# Side-chain recognition between a nanobody and a Gemella Asp23/Gls24 protein

The target, an Asp23/Gls24 family envelope stress response protein from Gemella: MENKKLGTVEINPHALTVIANIATTEVEGVSKLLGKKIYSKGVDLEFSGEELIIDVYCNLKSGFSVTKVARKIQENVKNSIFNMTEINTKSVNVNILGIDF

The starting binder, a nanobody of 119 residues: EVQLLESGGGEVQPGGSLRLSCAASGFTHFILLMSWYRQAPGKQREWVSVIARQGVILYAESVKGRFTISRDNAKNTLYLQMSSLRAEDTAVYYCAKLVVDGGRHYEYWGQGTLVTVKP

Predicted starting complex, target first:
């Protein structure tokens, strides 16, 4: 295998995690995203073949329906990814870790 | 063969301005997103801004109102106009592009250009 300097090629595109992060935090009732990665915190994504799968991890604000907020997150993430890139998202898994009062 | 080259970094006083450029060469791919990131010493890389092929632009909250992303498709060049610079903007700045090639998505990164805002 030849060692060439081509700039770094990434198989988990950071730009998509950024879009998903923004789309999640735009939903009313979301308090914050949680995770270990900076600015893509609380979003994991992978391509399984051509299928994009996204996991988001967040806290919600008190006073909101968990189910309704989760569905709005799924819709907004899928739509934002598609509107910016025309990539269809197979699934958005919303993981609610807590409630911020 | 595919190469992203950042330029325009340097030393600047607080409140000053710099314009970063990211020239692409060897690209025959369809570019979906163009982005700027930065990494301060000892810190994790953080997102700064993104522009989509369709023209939608997003900024990190820490740079809104001070930084402007733009592109020149004829020159295949991405820009970041930075103004009102602060010490916390000191970092290596990287451009990145999400592309499609052969039905697959790839994210290419440049080598970075250093911006130093003197205290």
């Amino acid at each position: 295998m030849e060692n060439k300097k081509l700039g770094t090629v990434e198989i988990n595109p950071h730009a998509l995690t950024v879009i998903a992060n923004i789309a999640t935090t735009e939903v009313e009732g979301v308090s914050k995203l949680l995770g270990k990665k900076i600015y893509s915190k609380g979003v994991d994504l992978e391509f399984s073949g051509e299928e994009l799968i996204i996991d988001v991890y967040c806290n919600l604000k008190s006073g909101f329906s968990v189910t309704k907020v989760a569905r709005k997150i799924q819709e907004n993430v899928k739509n934002s990814i598609f509107n910016m890139t025309e990539i269809n998202t197979k699934s958005v898994n919303v993981n609610i870790l807590g409630i911020d009062f | 063969e595919v190469q992203l080259l950042e330029s325009g970094g340097g030393e600047v006083q607080p409140g000053g301005s710099l314009r970063l450029s990211c020239a692409a060469s060897g690209f025959t791919h369809f570019i979906l997103l163009m982005s700027w990131y930065r990494q301060a010493p000892g810190k994790q890389r953080e997102w700064v801004s993104v522009i989509a092929r369709q023209g939608v632009i997003l900024y990190a909250e820490s740079v809104k109102g001070r930084f402007t992303i733009s592109r020149d498709n004829a020159k295949n060049t991405l820009y970041l106009q930075m103004s009102s610079l602060r010490a916390e903007d000191t970092a290596v700045y990287y451009c990145a592009k999400l592309v499609v090639d052969g039905g697959r998505h790839y994210e290419y990164w440049g080598q970075g250009t250093l911006v130093t805002v003197k205290p």

The site centres on two helical stretches of the target, one bearing H14, A15, L16, V18, I19 and I22, the other N83, M84 and T85. Around them lie loop residues, including T8, V9, P13 and I87, and the strand residue F47. Much of this surface is nonpolar. The binder covers it with all three CDR loops and with framework residues such as Y37 and W47.

Every structure and binding outcome here is computed, and none is measured. Numbering is sequential along each chain and follows no antibody scheme. Each mutant is made from and compared with the template, meaning the best design so far.

## 1. E107Y

Relative to the template, E107Y is predicted to make the nanobody a far poorer binder. In CDR3, E107 lies against target P13 and H14 and hydrogen-bonds to H14 and to the backbone of H14 and A15. Its own backbone pairs with that of target E10.

A carboxylate suits the exposed amide groups at the start of a helix, and E107 probably caps this one. The bulky, neutral tyrosine would do so poorly, and the mutant cannot be placed reliably on the target. E107 stays.

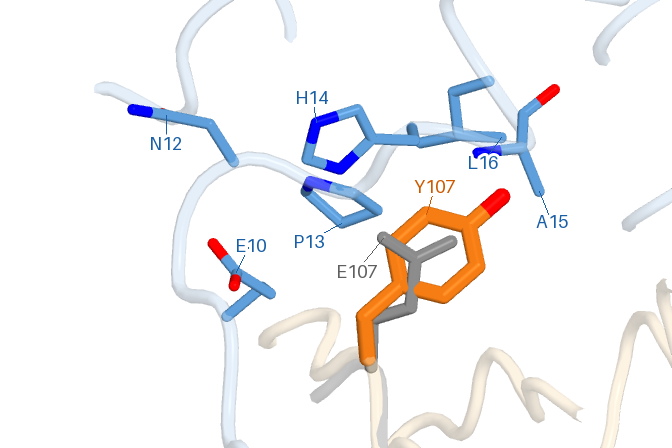
E107Y laid onto the template's pose, with the old side chain gray, the new one orange and target E10, N12, P13, H14, A15 and L16 blue. In every panel, a dashed line is a polar contact in that particular model; some don't hold up in repeat predictions, and the text doesn't count them.

## 2. G103D

The G103D mutant is expected to bind far less avidly than the template. G103, in CDR3, only grazes target E50, and with aspartate there no dependable complex emerges. The new carboxylate may be repelled by E50, or the loop may need a backbone shape that glycine adopts more easily. The edit is dropped.

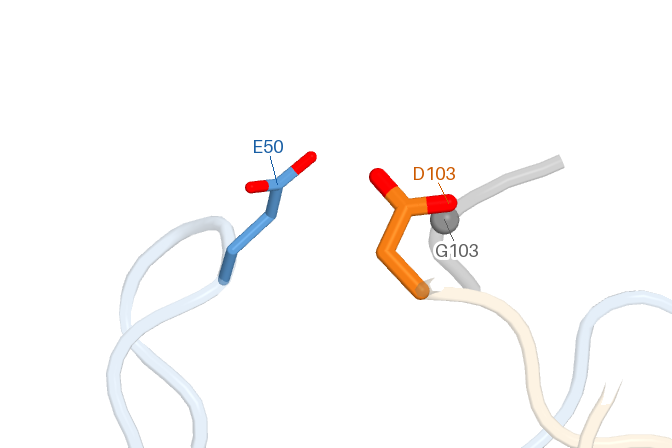
G103D beside target E50.

## 3. Q54N

For Q54N, the computed result is tighter binding. Q54, in CDR2, makes only glancing contact with target N83 and M84. Asparagine carries the same amide on a chain one methylene shorter, and it forms a hydrogen bond to the backbone of N83. Binder R53 loses its salt bridge with target E86, but the better-placed amide appears to outweigh that loss. This mutant becomes the template.

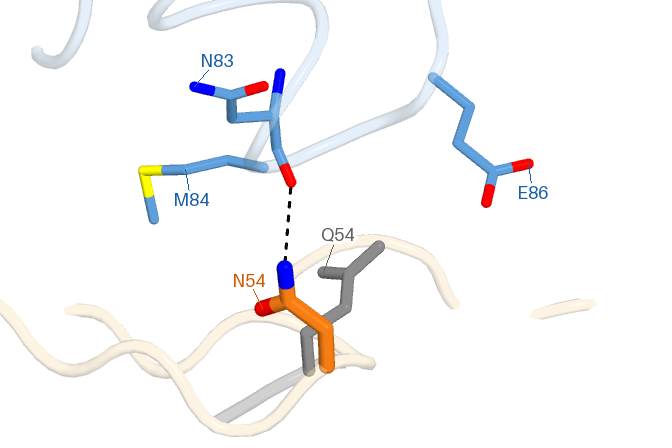
Q54N with target N83, M84 and E86.

## 4. N54D

If N54D is engineered into the binder, the target is predicted to find it a much looser partner. The template's hydrogen bond to the backbone of target N83 gives way to a complex with no trustworthy arrangement. Aspartate is close to asparagine in shape, which points to chemistry as the cause: it cannot donate a hydrogen bond to a backbone carbonyl, and it brings negative charge near target E86. N54 is kept.

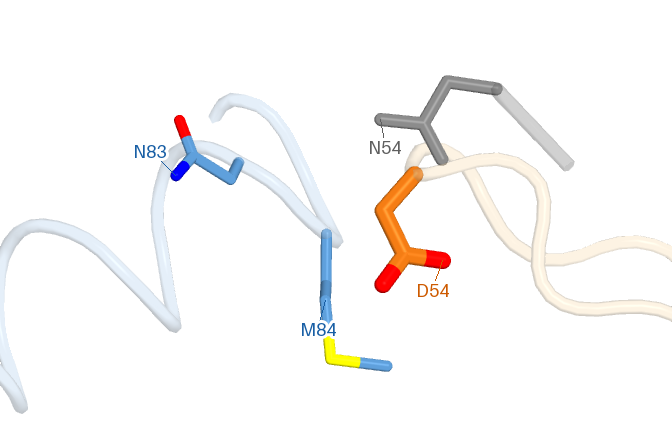
N54D with target N83 and M84.

## 5. H105F

With H105F in place, the target is engaged less well in the model than by the template. Histidine at this CDR3 position rests against target F47 and I87, and phenylalanine touches the same pair, so the contacts do not explain the difference. The polar ring nitrogens of histidine may offer something that a plain hydrocarbon ring lacks. The template is unchanged.

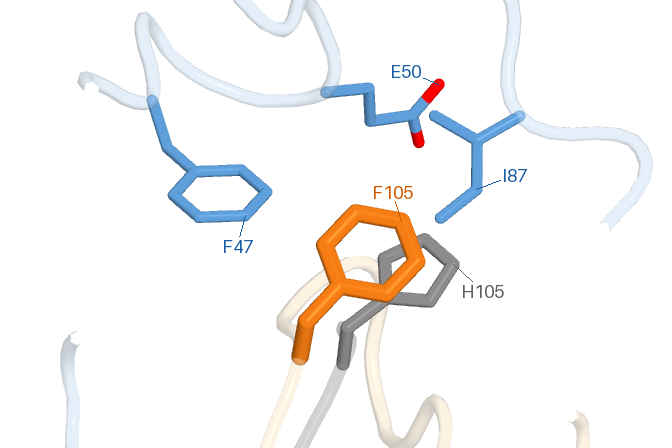
H105F with target F47, E50 and I87.

## 6. L32V + L33I

Compared with the template, L32V + L33I gives a much poorer predicted binder. Both leucines belong to CDR1. L32 meets target I87, while L33 spans the two helical stretches, touching target A15, I19, M84 and T85.

The mutant has no well-defined position on the target. Valine and isoleucine remain nonpolar but branch closer to the backbone, which could spoil a close fit. The cost cannot be assigned to either edit alone, and both leucines stay.

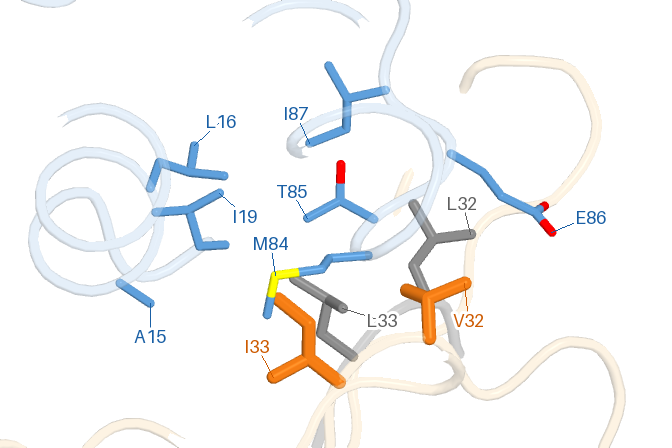
L32V + L33I with target A15, L16, I19, M84, T85, E86 and I87.

## 7. V100K

The V100K mutant is predicted to bind more avidly than the template. Neither valine nor lysine at this CDR3 position holds a steady contact with the target here. Elsewhere, binder W109 regains a backbone hydrogen bond with target T8 that is also seen in the starting design.

The effect may be indirect, through the conformation of the loop or a general attraction to acidic groups on the target. V100K joins Q54N in the template.

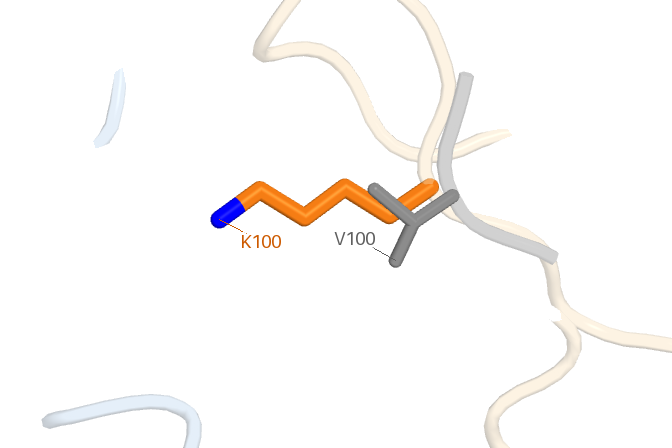
V100K, with no target residue close enough to be drawn.

## 8. H105Y

Computed binding for H105Y is essentially unaltered. Tyrosine lies against target F47 and I87, just as histidine does. Set beside H105F, this suggests that the position accepts an aromatic ring best when it carries a polar group, although the two mutants come from different templates. With no clear gain, H105 is retained.

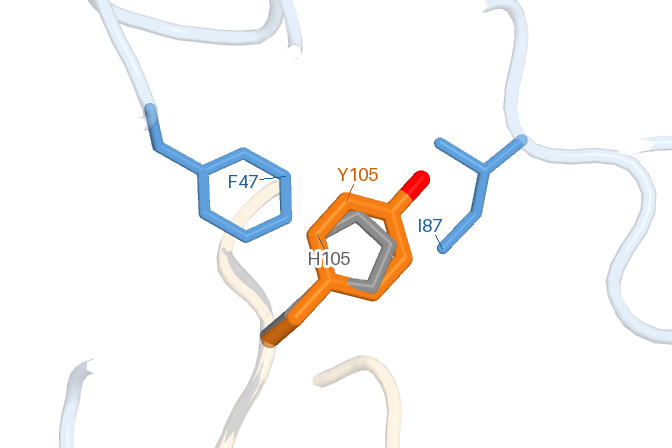
H105Y with target F47 and I87.

## 9. H105F + E107L

With H105F + E107L built in, the nanobody is expected to be a far looser partner. In the template, H105 touches target F47 and I87, and E107 hydrogen-bonds to target H14 and A15. The mutant yields no reliable complex in which to follow these contacts.

The side chain of leucine cannot form hydrogen bonds, so loss of the helix cap is a plausible cause. However, H105F alone also lowers predicted binding, and the share of each edit is unknown. Neither is carried forward.

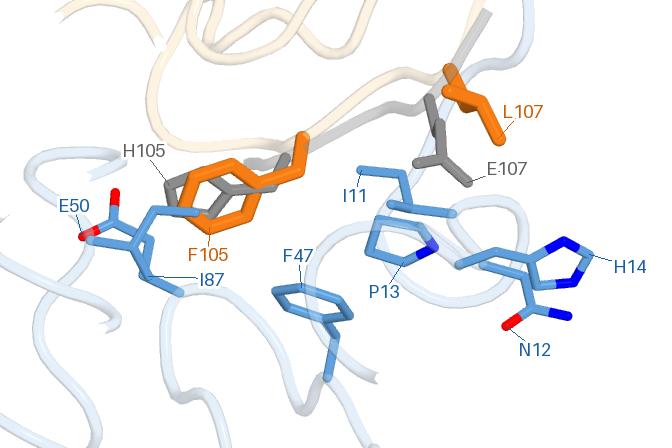
H105F + E107L with target I11, N12, P13, H14, F47, E50 and I87.

## 10. N54V + E107W

Carrying N54V + E107W, the binder is modelled to engage the target far worse than the template does. Valine lacks the amide with which N54 bonds to the backbone of target N83. Tryptophan puts a large ring system in place of the carboxylate at target H14 and A15. The binder's placement becomes uncertain, and either loss, or both, could be responsible. The template keeps N54 and E107.

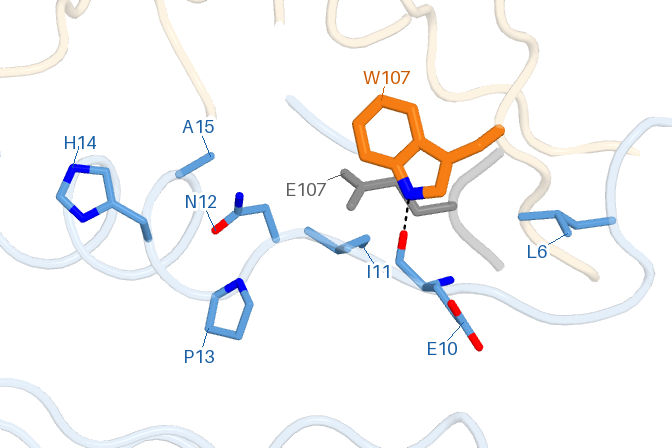
The E107W edit with target L6, E10, I11, N12, P13, H14 and A15.

## 11. N54F

Relative to the template, N54F is predicted to make a poorer binder. Phenylalanine gives up the hydrogen bond to the backbone of target N83 and leans on target E86 instead. A nonpolar ring against an acidic residue seems a poor exchange for that bond. Taken together, the variants at position 54 suggest a preference for a short, neutral hydrogen-bond donor, and asparagine remains.

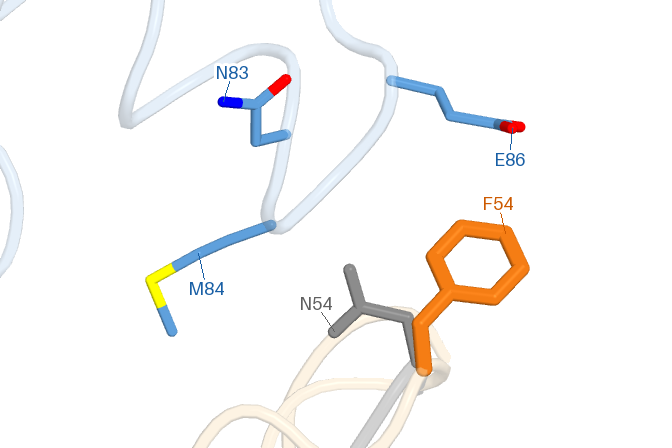
N54F with target N83, M84 and E86.

## 12. S35G

The S35G mutant is expected to bind less avidly than the template. S35, at the end of CDR1, brushes target A15, whereas glycine makes no lasting contact. So light a touch hardly explains the result. Removing the side chain may leave a small cavity or loosen the backbone near binder L33 and Y37, both of which meet A15. Serine stays.

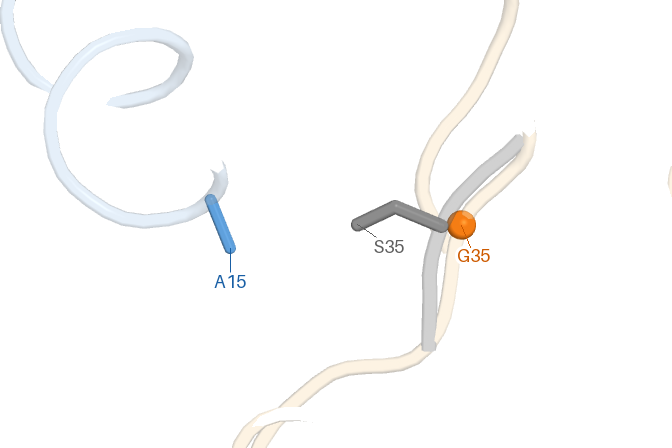
S35G beside target A15.

## 13. H29G + V56K

For H29G + V56K, the calculation gives tighter binding. Position 29, in CDR1, has no steady target contact before or after. At position 56, in CDR2, lysine lies against target M84 as valine does, presumably through the hydrocarbon part of its chain.

The new contact is elsewhere: binder K100 now forms a salt bridge with target E50. Added flexibility in CDR1 or added positive charge could favor this arrangement, but neither edit is tested alone. Both enter the template.

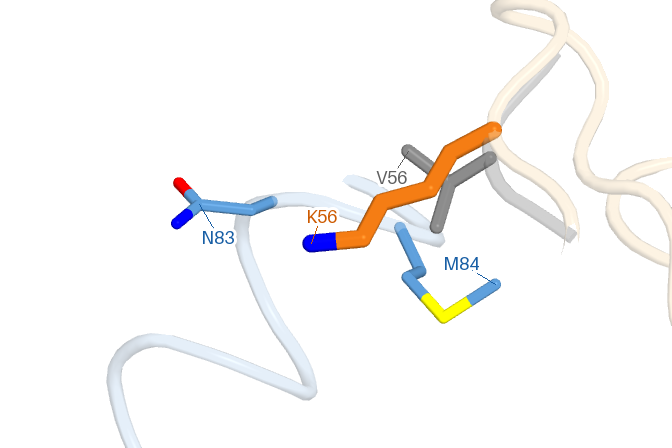
The V56K edit with target N83 and M84.

## 14. L98F

If L98F is introduced, the target is predicted to find the nanobody a tighter partner. L98, in CDR3, touches target P13 and L16. Phenylalanine keeps both and also reaches target A15, F47 and I87, and the binder shifts its position on the target. The larger, flat side chain appears to fill a nonpolar hollow that leucine only partly occupies. L98F is carried forward.

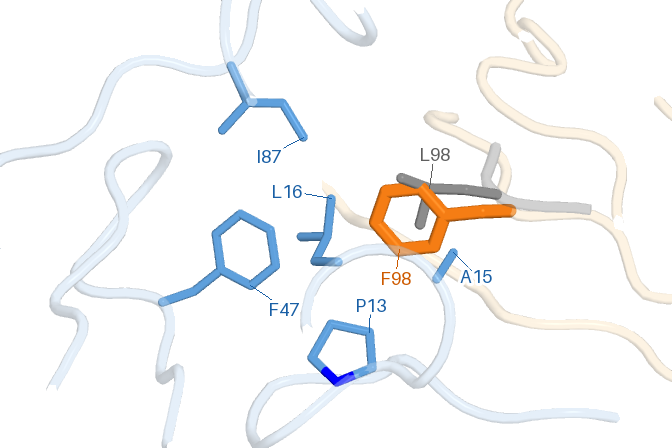
L98F with target P13, A15, L16, F47 and I87.

## 15. Y106P

With Y106P in place, predicted engagement is far worse than for the template. Y106, in CDR3, lies on target G7 and T8, and its neighbor H105 pairs backbone to backbone with target V9. The proline mutant cannot be positioned with any certainty.

Proline removes the aromatic ring and a backbone NH, and it restricts the shape of the chain. It may therefore displace binder H105 and E107 as well. Y106 is kept.

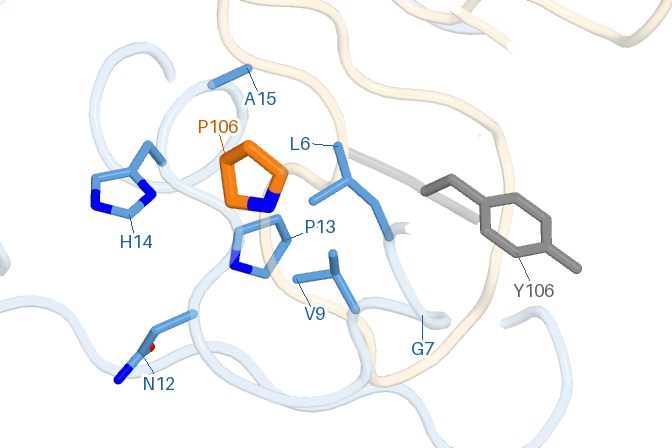
Y106P laid onto the template's pose, with target L6, G7, V9, N12, P13, H14 and A15.

## 16. H105M

Against the template, H105M makes a poorer binder in the model. Methionine still touches target F47 and I87, but the backbone hydrogen bond to target V9 is gone, and binder F98 loses its contact with F47. A flexible chain may support this cluster less well than a rigid ring. Since phenylalanine also lowers predicted binding and tyrosine does not, ring shape and polarity may both matter. H105 stays.

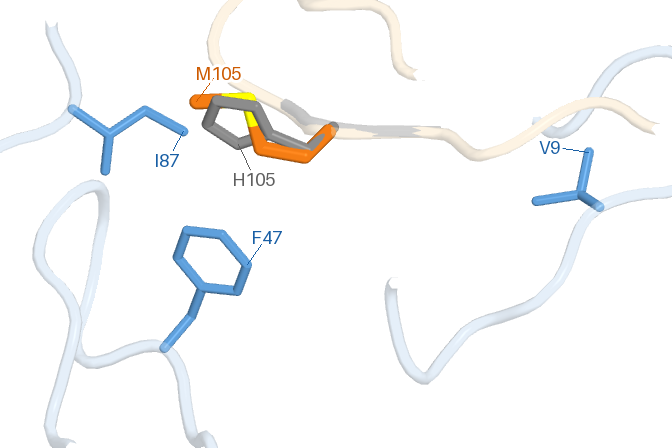
H105M with target V9, F47 and I87.

## The resulting design

The best design overall is mutant 14, which carries H29G + Q54N + V56K + L98F + V100K. It is predicted to bind far better than the starting nanobody, and its interface is modelled with confidence.

Its sequence: EVQLLESGGGEVQPGGSLRLSCAASGFTGFILLMSWYRQAPGKQREWVSVIARNGKILYAESVKGRFTISRDNAKNTLYLQMSSLRAEDTAVYYCAKFVKDGGRHYEYWGQGTLVTVKP

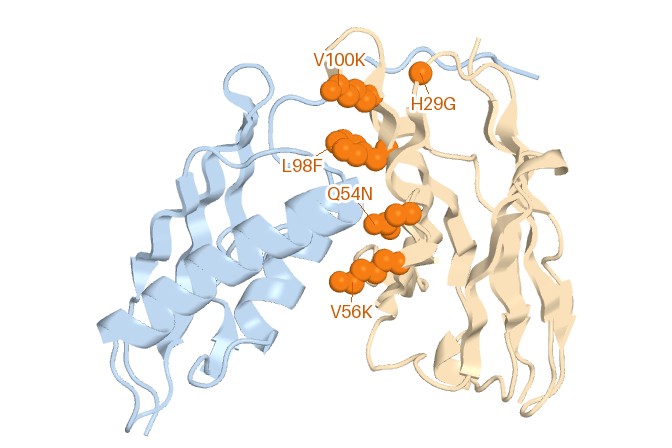
The whole final complex, with the target pale blue, the binder pale orange and the side chains that differ from the start as orange spheres.

## What this target wants from a binder

The predictions favor a closely fitted nonpolar centre. Phenylalanine at binder position 98 reaches target P13, A15, L16, F47 and I87, while binder L33 bridges the helical stretches and L32 covers target I87. Binder Y37, W47, A52, K56, L58 and W109 complete the contact with the helices, though none is tested on its own.

Around that centre, the predictions favor polar groups matched to the target's backbone: glutamate at binder position 107 for target H14 and A15, and asparagine at 54 for target N83. Binder position 105 is best served by a ring with a polar group, histidine or tyrosine. Tyrosine at 106 covers target G7 and T8, and lysine at 100 can pair with target E50.

They disfavor aspartate at binder positions 54 and 103, phenylalanine at 54, and phenylalanine or methionine at 105. They also weigh against replacing E107 with a bulky neutral residue, placing proline at 106 or glycine at 35, and making the paired edit L32V + L33I.